Engineer: The target is a ribbon-helix-helix domain-containing protein from Alphaproteobacteria. The site spans its strands and nearby helices and loops, and the binder is an antibody Fv.

Target: MTTPYHPPVKHSVRIDGHRTSISLEPVFWDLLRHAAARRGLAVNTLVASIDTERIGSETPPGLAGAIRIWLATHELAPRAQKGDGIASAALSKGGSDSP

Starting design: VH: EVQLVESGGGLVQPGGSLRLSCAASGFTFSDFLMNWVRQAPGKGLEWVGEIEDKVNKGTTHYAESVKGRFTISRDDSKNSLYLQMNSLKTEDTAVYYCARDGNGFTSSGNPEDYEQPWGQGTTVTVSS VL: DIVMTQTPLSLSVTPGQPASISCKSSQSLVYFDDDIHLNWVLQKPGQSPQRLIYEVSNRDSGVPDRFSGSGSGTDFTLKISRVEAEDVGVYYCMQLLTPPTFGQGTKLEIK

The predicted pose of the binder on its target:
């Protein structure tokens, strides 16, 4: 098993009817595809959502950076970040609102 | 090797219908946005429309000149792209090309994934 | 739609001499992440179109380095440092924002 080191790969996405290109490492493209699929979203729709959030932030990063931050926060971080620690862990199996 | 082959062109009367096909090989078809581009005799290139890849749910977009009359579809299991043309006009007379987008949603990053291959074209003539 | 205007529409060049083709867009092609989706496409006589340059200045695989693209905003240029016989054909600029549109084409001939 090796770490999939790779240079960024550029793909076109569509945001609000406009094409743009984003460079992300393949592992992040894979994560983005999976995150969109789990949510029933087109990749373009998820990217547009992230773009809206980043523009509204106090010091907006570039779109590629925003996507990496979003993926780290929503797809890679432990369930603790989603539910702020012990409460999320307690709800995952025998907890009240676990899916 | 990447190949795109159009077929289905021919002579049709105004108001008629025709369906074009584009057979793809040599790449993971479902990873790529596909385009139709046409060229009227002695004229320049005109984008007709596109269909998104699988991760973008095959969403279609059309040039205003064909919207409502043309329908783009794809069958990823057959590596095939289609253009259904209805209510044809003499202005639709052209060579029709299919073209792959140059930035597919692949994990490989191979230089070939950045290429934008075009087919050889199929001729549609709309005439009385 | 974004209108792409090419000049000249026809160009006759002595072999070995430079050539330059201008492409102007009716609005800026700069999007908020600074990528510019402006391509150059060549259609050689009797052949299908083939992309030469993507995103203003990046040559496709197999394109000789005598071809170069430049520009920003609304003004773009394709240059051929020394024209060869194989360079004959019609050159199109193309923008990919929405909807995609082409310039009218510039026919390059050998004098």
């Amino acid at each position: 098993m090796t770490t999939p080191y790779h240079p960024p790969v550029k793909h076109s996405v569509r945001i609000d009817g406009h094409r743009t290109s984003i460079s992300l490492e393949p592992v992040f493209w894979d994560l983005l595809r999976h995150a969109a699929a789990r949510r029933g979203l087109a990749v373009n729709t998820l990217v547009a959502s992230i773009d809206t959030e980043r523009i509204g932030s106090e010091t907006p990063p570039g779109l590629a950076g925003a996507i990496r931050i979003w993926l780290a926060t929503h797809e890679l971080a432990p369930r603790a970040q989603k539910g702020d620690g012990i409460a999320s862990a307690a709800l995952s199996k025998g907890g009240s609102d676990s899916p | 090797e990447v190949q795109l082959v159009e077929s289905g062109g021919g002579l049709v009367q105004p108001g008629g219908s025709l369906r074009l096909s584009c057979a793809a090989s040599g790449f993971t078809f479902s990873d790529f946005l596909m385009n139709w581009v046409r060229q009227a005799p002695g004229k320049g290139l005109e984008w007709v429309g596109e269909i998104e890849d699988k991760v973008n749910k095959g969403t279609t977009h059309y040039a205003e000149s064909v919207k409502g009359r043309f329908t783009i579809s794809r069958d990823d299991s057959k590596n095939s792209l289609y253009l259904q043309m209805n209510s044809l006009k003499t202005e639709d007379t052209a060579v029709y090309y299919c073209a792959r987008d140059g930035n597919g949603f692949t994990s490989s990053g191979n230089p070939e994934d950045y290429e934008q291959p075009w087919g050889q074209g199929t001729t549609v003539t709309v005439s009385s | 739609d974004i209108v792409m205007t090419q000049t000249p529409l026809s160009l006759s060049v002595t072999p070995g001499q430079p050539a330059s083709i201008s492409c102007k867009s009716s609005q800026s092609l700069v999007y908020f992440d600074d990528d510019i989706h402006l391509n150059w496409v060549l259609q050689k006589p009797g052949q299908s179109p083939q992309r030469l340059i993507y995103e203003v200045s990046n040559r496709d695989s197999g394109v000789p380095d005598r071809f170069s693209g430049s520009g920003s905003g609304t003004d773009f240029t394709l240059k051929i440092s020394r024209v060869e016989a194989e360079d004959v054909g019609v050159y199109y600029c193309m923008q990919l924002l929405t909807p995609p549109t082409f310039g009218q084409g510039t026919k390059l001939e050998i004098k």

Analyst: Every structure and binding outcome here is predicted rather than measured. Numbering runs sequentially along each chain, not by an antibody scheme. Binder residues are marked VH or VL; the rest are the target's.

Engineer: Assume VH leucine 33 to glutamine were introduced. Is binding predicted to drop?

Analyst: No, it's predicted to stay about level. In CDR-H1, leucine only grazes Arg19, while glutamine hydrogen-bonds to Arg14 and Arg19. Those bonds may just repay the cost of taking an amide out of water. The starting sequence remains the working design.

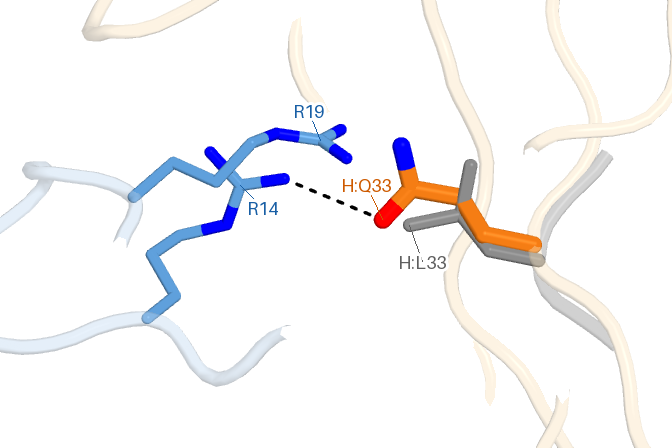
VH leucine 33 to glutamine beside Arg14 and Arg19, with the old side chain gray, the new one orange and target residues blue. Each close-up shows one of several predicted models, with close polar atoms joined by dashes; the text counts only contacts that most of the models share.

Engineer: Is the VH phenylalanine 105 to tyrosine mutant worth synthesizing for tighter binding?

Analyst: Likely yes: predicted binding improves, and this becomes the working design. Both rings lie against His11 and Trp29 from CDR-H3, but tyrosine trades Val43 for Arg33. Its hydroxyl may suit the polar rim of this patch.

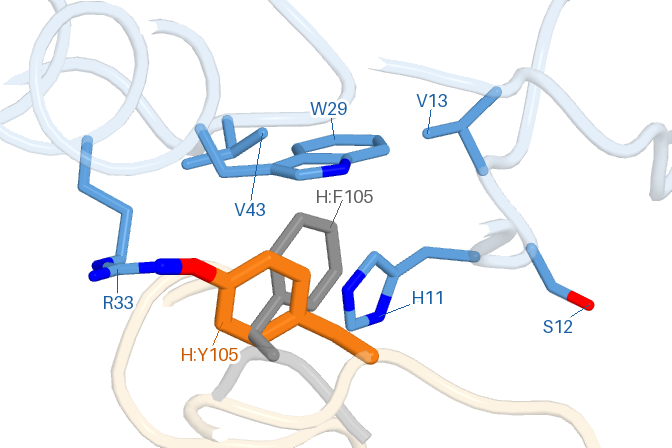
VH phenylalanine 105 to tyrosine among His11, Trp29, Arg33 and Val43.

Engineer: Does VH asparagine 56 to histidine sacrifice binding strength?

Analyst: Yes, predicted strength falls sharply. This CDR-H2 asparagine hydrogen-bonds to the backbone of Val43 and Asn44 and to the Asn44 side chain. The mutant can't be placed reliably, perhaps because a bulkier ring cannot reproduce the amide's geometry.

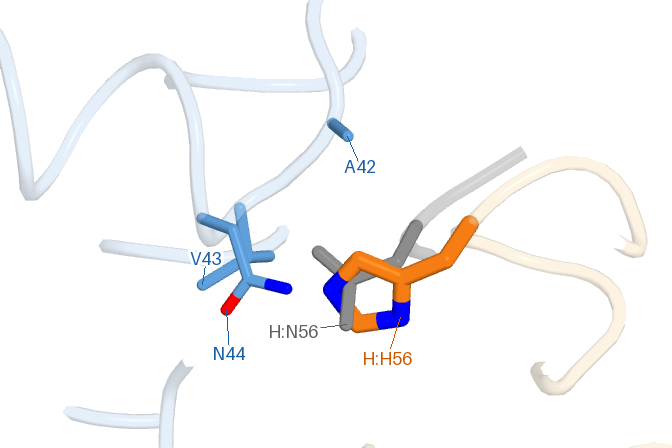
VH asparagine 56 to histidine near Ala42, Val43 and Asn44.

Engineer: If I introduce VH valine 55 to methionine, what happens to binding?

Analyst: It's expected to decrease. Either residue rests against Arg33 and Val43 and keeps a backbone hydrogen bond with Val43. Elsewhere, VH Tyr105 loses His11, while VL Asp35 gains a bond to Ser21. Compact valine may fit better than a long, flexible chain.

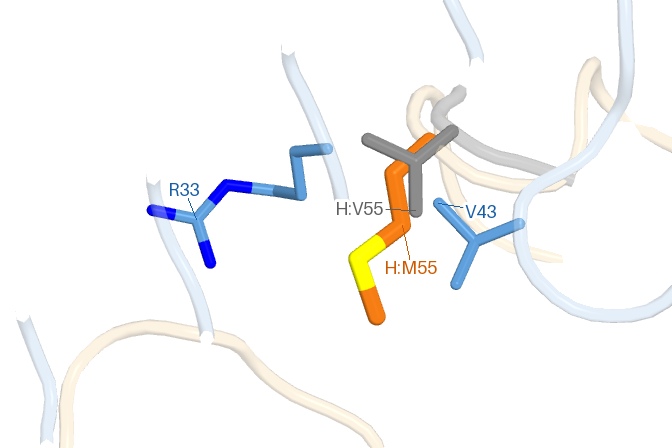
VH valine 55 to methionine beside Arg33 and Val43.

Engineer: Assume VL aspartate 35 to lysine. Would binding drop?

Analyst: Yes, it's predicted to drop steeply. In the working design, this CDR-L1 aspartate forms a salt bridge with Lys10. The mutant has no dependable pose, plausibly because two positive charges would face each other.

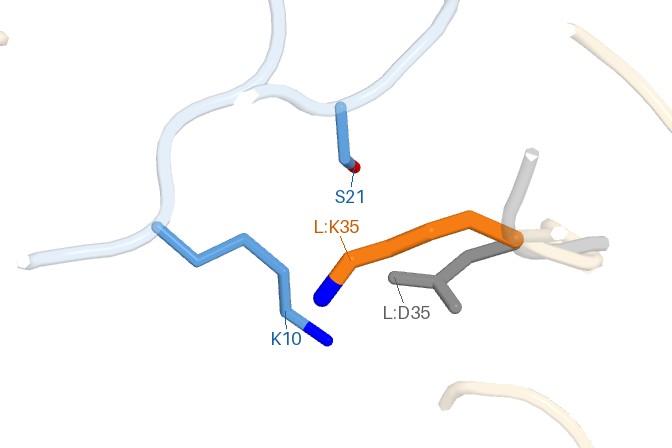
VL aspartate 35 to lysine, overlaid on the earlier pose, near Lys10 and Ser21.

Engineer: Is VH glycine 104 to tyrosine worth making?

Analyst: No, it's predicted to bind worse. Glycine brushes His11 and Ser12, and the much larger tyrosine only skims Val9, Lys10 and His11. Hydrogen bonds from VH Tyr114 to Lys10 and VL Asp34 to Thr20 disappear, suggesting the bulk disturbs the fit.

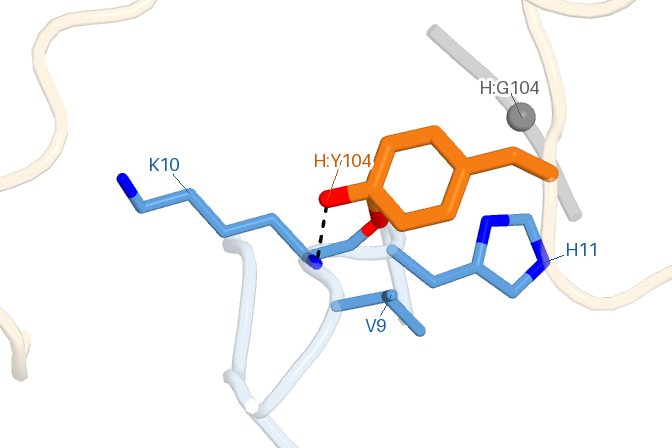
VH glycine 104 to tyrosine, overlaid on the new pose, near Val9, Lys10 and His11.

Engineer: Does VH asparagine 56 to aspartate cost binding strength?

Analyst: Yes, the computed loss is large. Asparagine's bonds to Val43 and Asn44 give way to an uncertain placement. Aspartate is similar in size, so its charge or lack of a side-chain hydrogen-bond donor may be responsible.

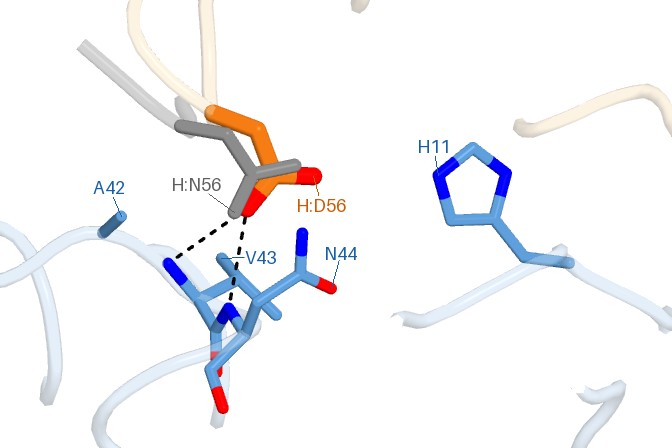
VH asparagine 56 to aspartate near His11, Ala42, Val43 and Asn44.

Engineer: What happens with VH tyrosine 105 to aspartate?

Analyst: Predicted binding decreases. Packing against His11, Trp29 and Arg33 is replaced by a faint contact with Lys10, and the pose shifts. A small, charged group probably cannot cover the surface a ring does.

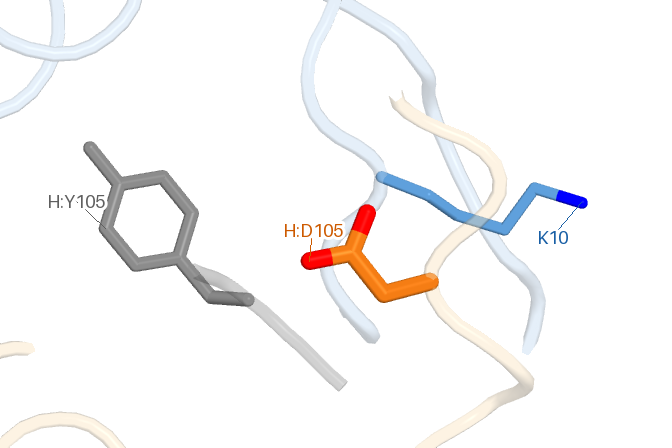
VH tyrosine 105 to aspartate, overlaid on the new pose, near Lys10.

Engineer: Suppose we change VH aspartate 101 to threonine. Does binding drop?

Analyst: Yes, that's the prediction. The CDR-H3 aspartate forms a salt bridge with Arg19, whereas neutral threonine makes no lasting contact. VL His37 also loses its packing against Arg19. The charge pairing appears to matter.

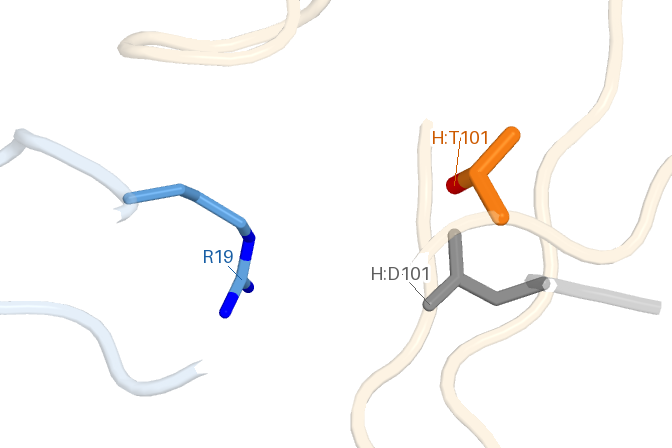
VH aspartate 101 to threonine beside Arg19.

Engineer: Would VH glutamate 50 to arginine be worth synthesizing?

Analyst: No, it's expected to bind far worse. This CDR-H2 glutamate pairs with both Arg14 and Arg19, and the mutant finds no convincing pose. Another arginine there would presumably repel them.

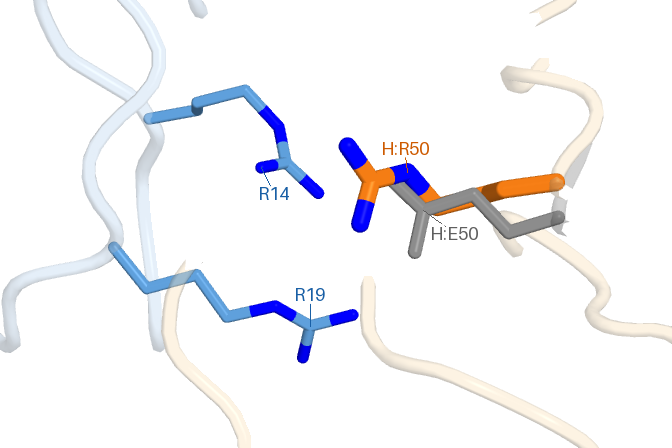
VH glutamate 50 to arginine, overlaid on the earlier pose, near Arg14 and Arg19.

Engineer: Does VH tyrosine 114 to glutamate sacrifice strength?

Analyst: Yes, modelled binding weakens. Tyrosine hydrogen-bonds from CDR-H3 to the Lys10 backbone, while glutamate holds no stable contact. An acid might look attractive near lysine, but it probably lacks the reach and donor group needed here.

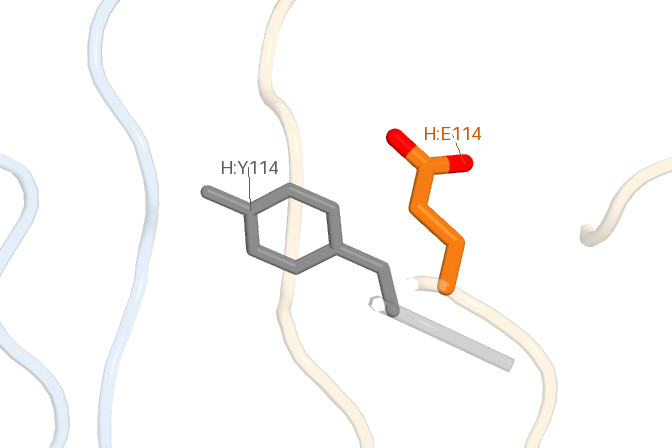
VH tyrosine 114 to glutamate, overlaid on the new pose, with no target residue close enough to draw.

Engineer: If I introduce VH glycine 104 to lysine, what happens?

Analyst: Binding is predicted to decrease. Glycine's light contact becomes a hydrogen bond from the lysine backbone to His11, but VH Tyr105 loses His11 and VL Asp34 loses Thr20. Together with the tyrosine result, this suggests the loop needs glycine's smallness or flexibility.

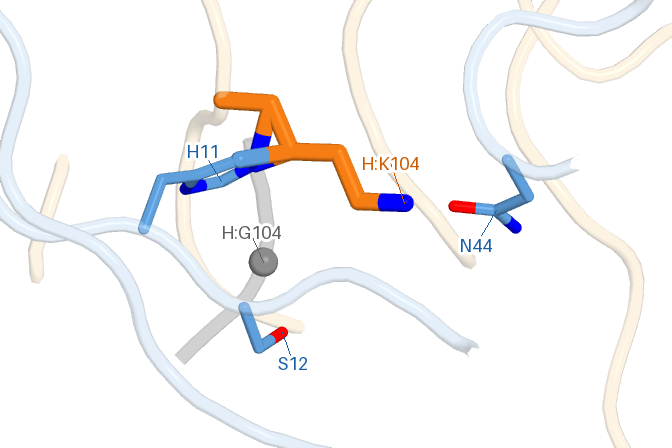
VH glycine 104 to lysine, overlaid on the new pose, near His11, Ser12 and Asn44.

Engineer: Assume VH lysine 57 to leucine. Is binding predicted to drop?

Analyst: No, it's predicted to rise, and the substitution joins the working design. Both residues lean on Leu41 and Ala42 from CDR-H2, and uncharged leucine plausibly suits that nonpolar pair better. Contacts also rearrange elsewhere: VL Asp34 gains a bond to the Ser21 backbone, while VL His37 loses its Ser21 bond and VL Thr98 leaves Gly17.

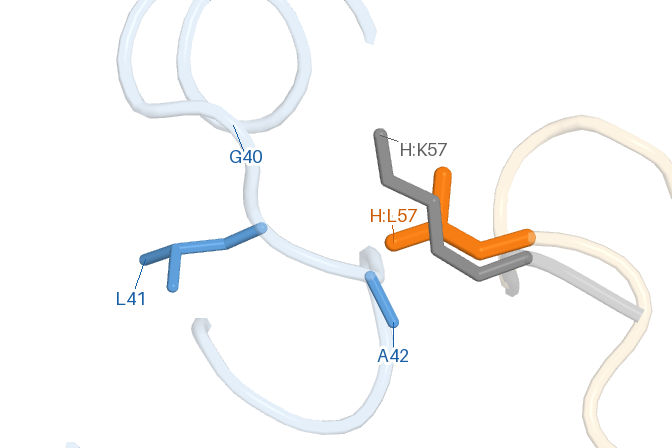
VH lysine 57 to leucine beside Gly40, Leu41 and Ala42.

Engineer: On that background, is VH tyrosine 105 to phenylalanine worth making?

Analyst: No, the reversion is predicted to bind worse. Tyrosine now packs only against His11, whereas phenylalanine adds Trp29 and Val43, so local contacts don't explain it. VL Asp34 does lose its Ser21 bond. Tyrosine is favored on both backgrounds.

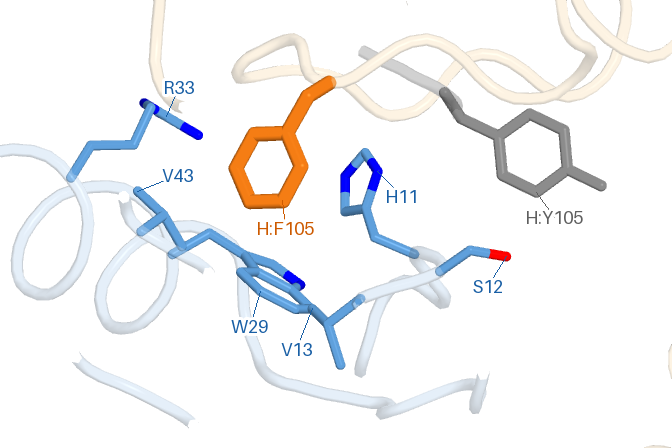
VH tyrosine 105 to phenylalanine, overlaid on the new pose, among His11, Trp29, Arg33 and Val43.

Engineer: Does VH asparagine 103 to tyrosine sacrifice strength?

Analyst: No, predicted strength is roughly preserved. Asparagine lightly touches His11, Ser12 and Arg19 from CDR-H3; tyrosine settles against Lys10, His11 and Ser12. The extra packing brings no clear benefit, so the working design keeps asparagine.

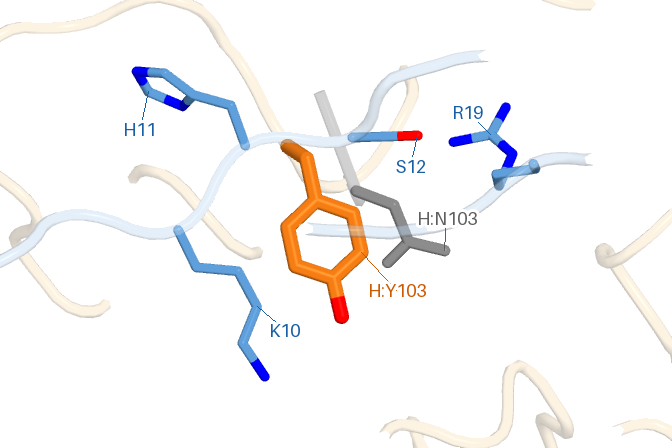
VH asparagine 103 to tyrosine near Lys10, His11, Ser12 and Arg19.

Engineer: What does VH leucine 57 to histidine do to binding?

Analyst: Computed binding decreases. Histidine still meets Leu41 and Ala42, as leucine and lysine do. Since all three share those partners, leucine's advantage probably lies in being nonpolar.

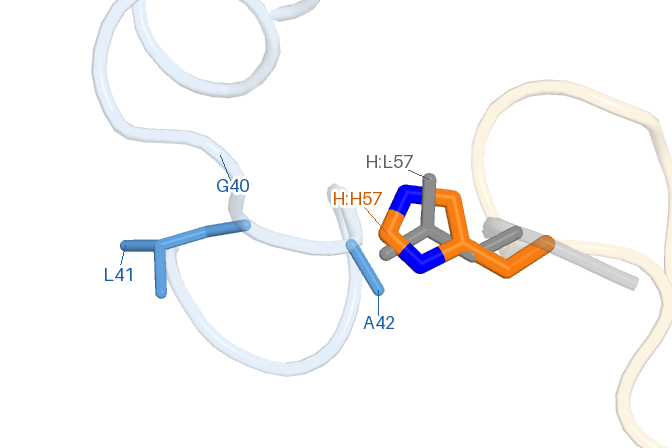
VH leucine 57 to histidine beside Gly40, Leu41 and Ala42.

Engineer: Assume VH asparagine 56 to aspartate on the present working design. Does binding drop?

Analyst: Yes, the predicted drop is again large. This time aspartate keeps asparagine's packing against Ala42 and Asn44 and its bonds to Val43 and Asn44, so the contacts don't account for it. Partly burying a charge may be the cost.

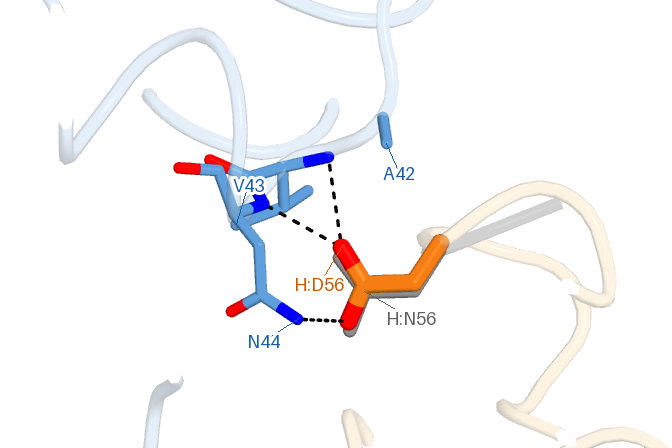
VH asparagine 56 to aspartate beside Ala42, Val43 and Asn44.

Engineer: Is VL proline 99 to leucine worth synthesizing?

Analyst: Likely yes: it's predicted to bind better and is carried forward. The CDR-L3 proline has no consistent contact, and leucine merely grazes Arg14. However, VH Asn103 now packs against His11 and hydrogen-bonds to it and the Ser12 backbone. The benefit may be indirect, with removal of rigid proline letting neighboring loops settle.

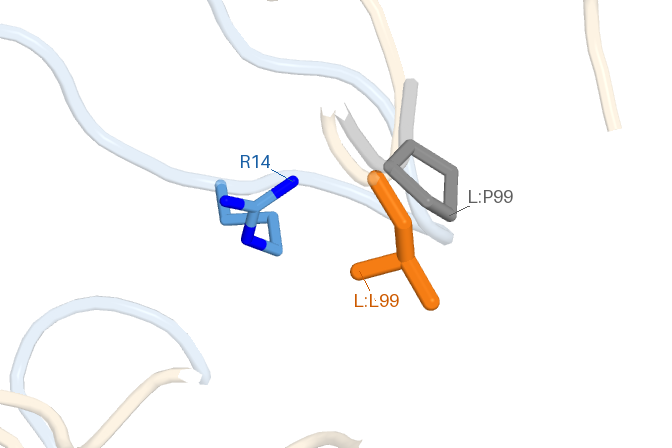
VL proline 99 to leucine near Arg14.

Engineer: Which design comes out best overall?

Analyst: The one combining VH phenylalanine 105 to tyrosine, VH lysine 57 to leucine and VL proline 99 to leucine. Its predicted binding is far better than the start's, and its interface is modelled with confidence.

Final design: VH: EVQLVESGGGLVQPGGSLRLSCAASGFTFSDFLMNWVRQAPGKGLEWVGEIEDKVNLGTTHYAESVKGRFTISRDDSKNSLYLQMNSLKTEDTAVYYCARDGNGYTSSGNPEDYEQPWGQGTTVTVSS VL: DIVMTQTPLSLSVTPGQPASISCKSSQSLVYFDDDIHLNWVLQKPGQSPQRLIYEVSNRDSGVPDRFSGSGSGTDFTLKISRVEAEDVGVYYCMQLLTLPTFGQGTKLEIK

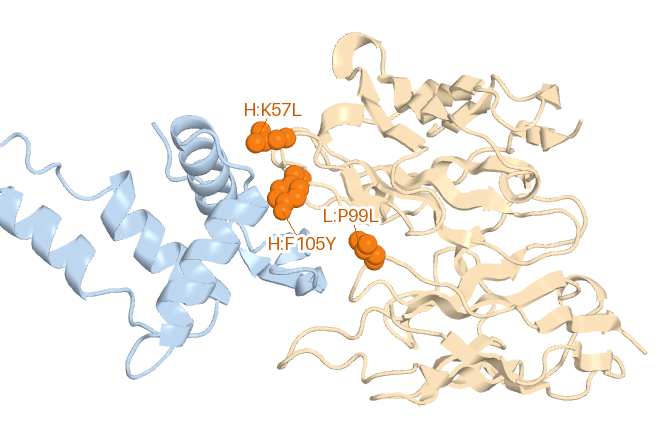
The final complex, with the target pale blue, the binder pale orange and the side chains that differ from the start as orange spheres.

Engineer: So what does this target want from a binder?

Analyst: The predictions favor acids facing its basic strands: VH Glu50 at Arg14, VH Asp101 at Arg19 and VL Asp35 at Lys10. Along Leu41 to Asn44, they favor compact VH Val55, the neutral amide of VH Asn56 and nonpolar VH Leu57. In CDR-H3 they prefer tiny VH Gly104, aromatic VH Tyr105 near Trp29, and VH Tyr114 reaching the Lys10 backbone. VL Leu99 helps, probably indirectly.

They argue most strongly against reversing the acidic charges or replacing VH Asn56, and also against enlarging VH Gly104 or swapping either tyrosine for an acid. Extra contacts alone don't guarantee tighter predicted binding.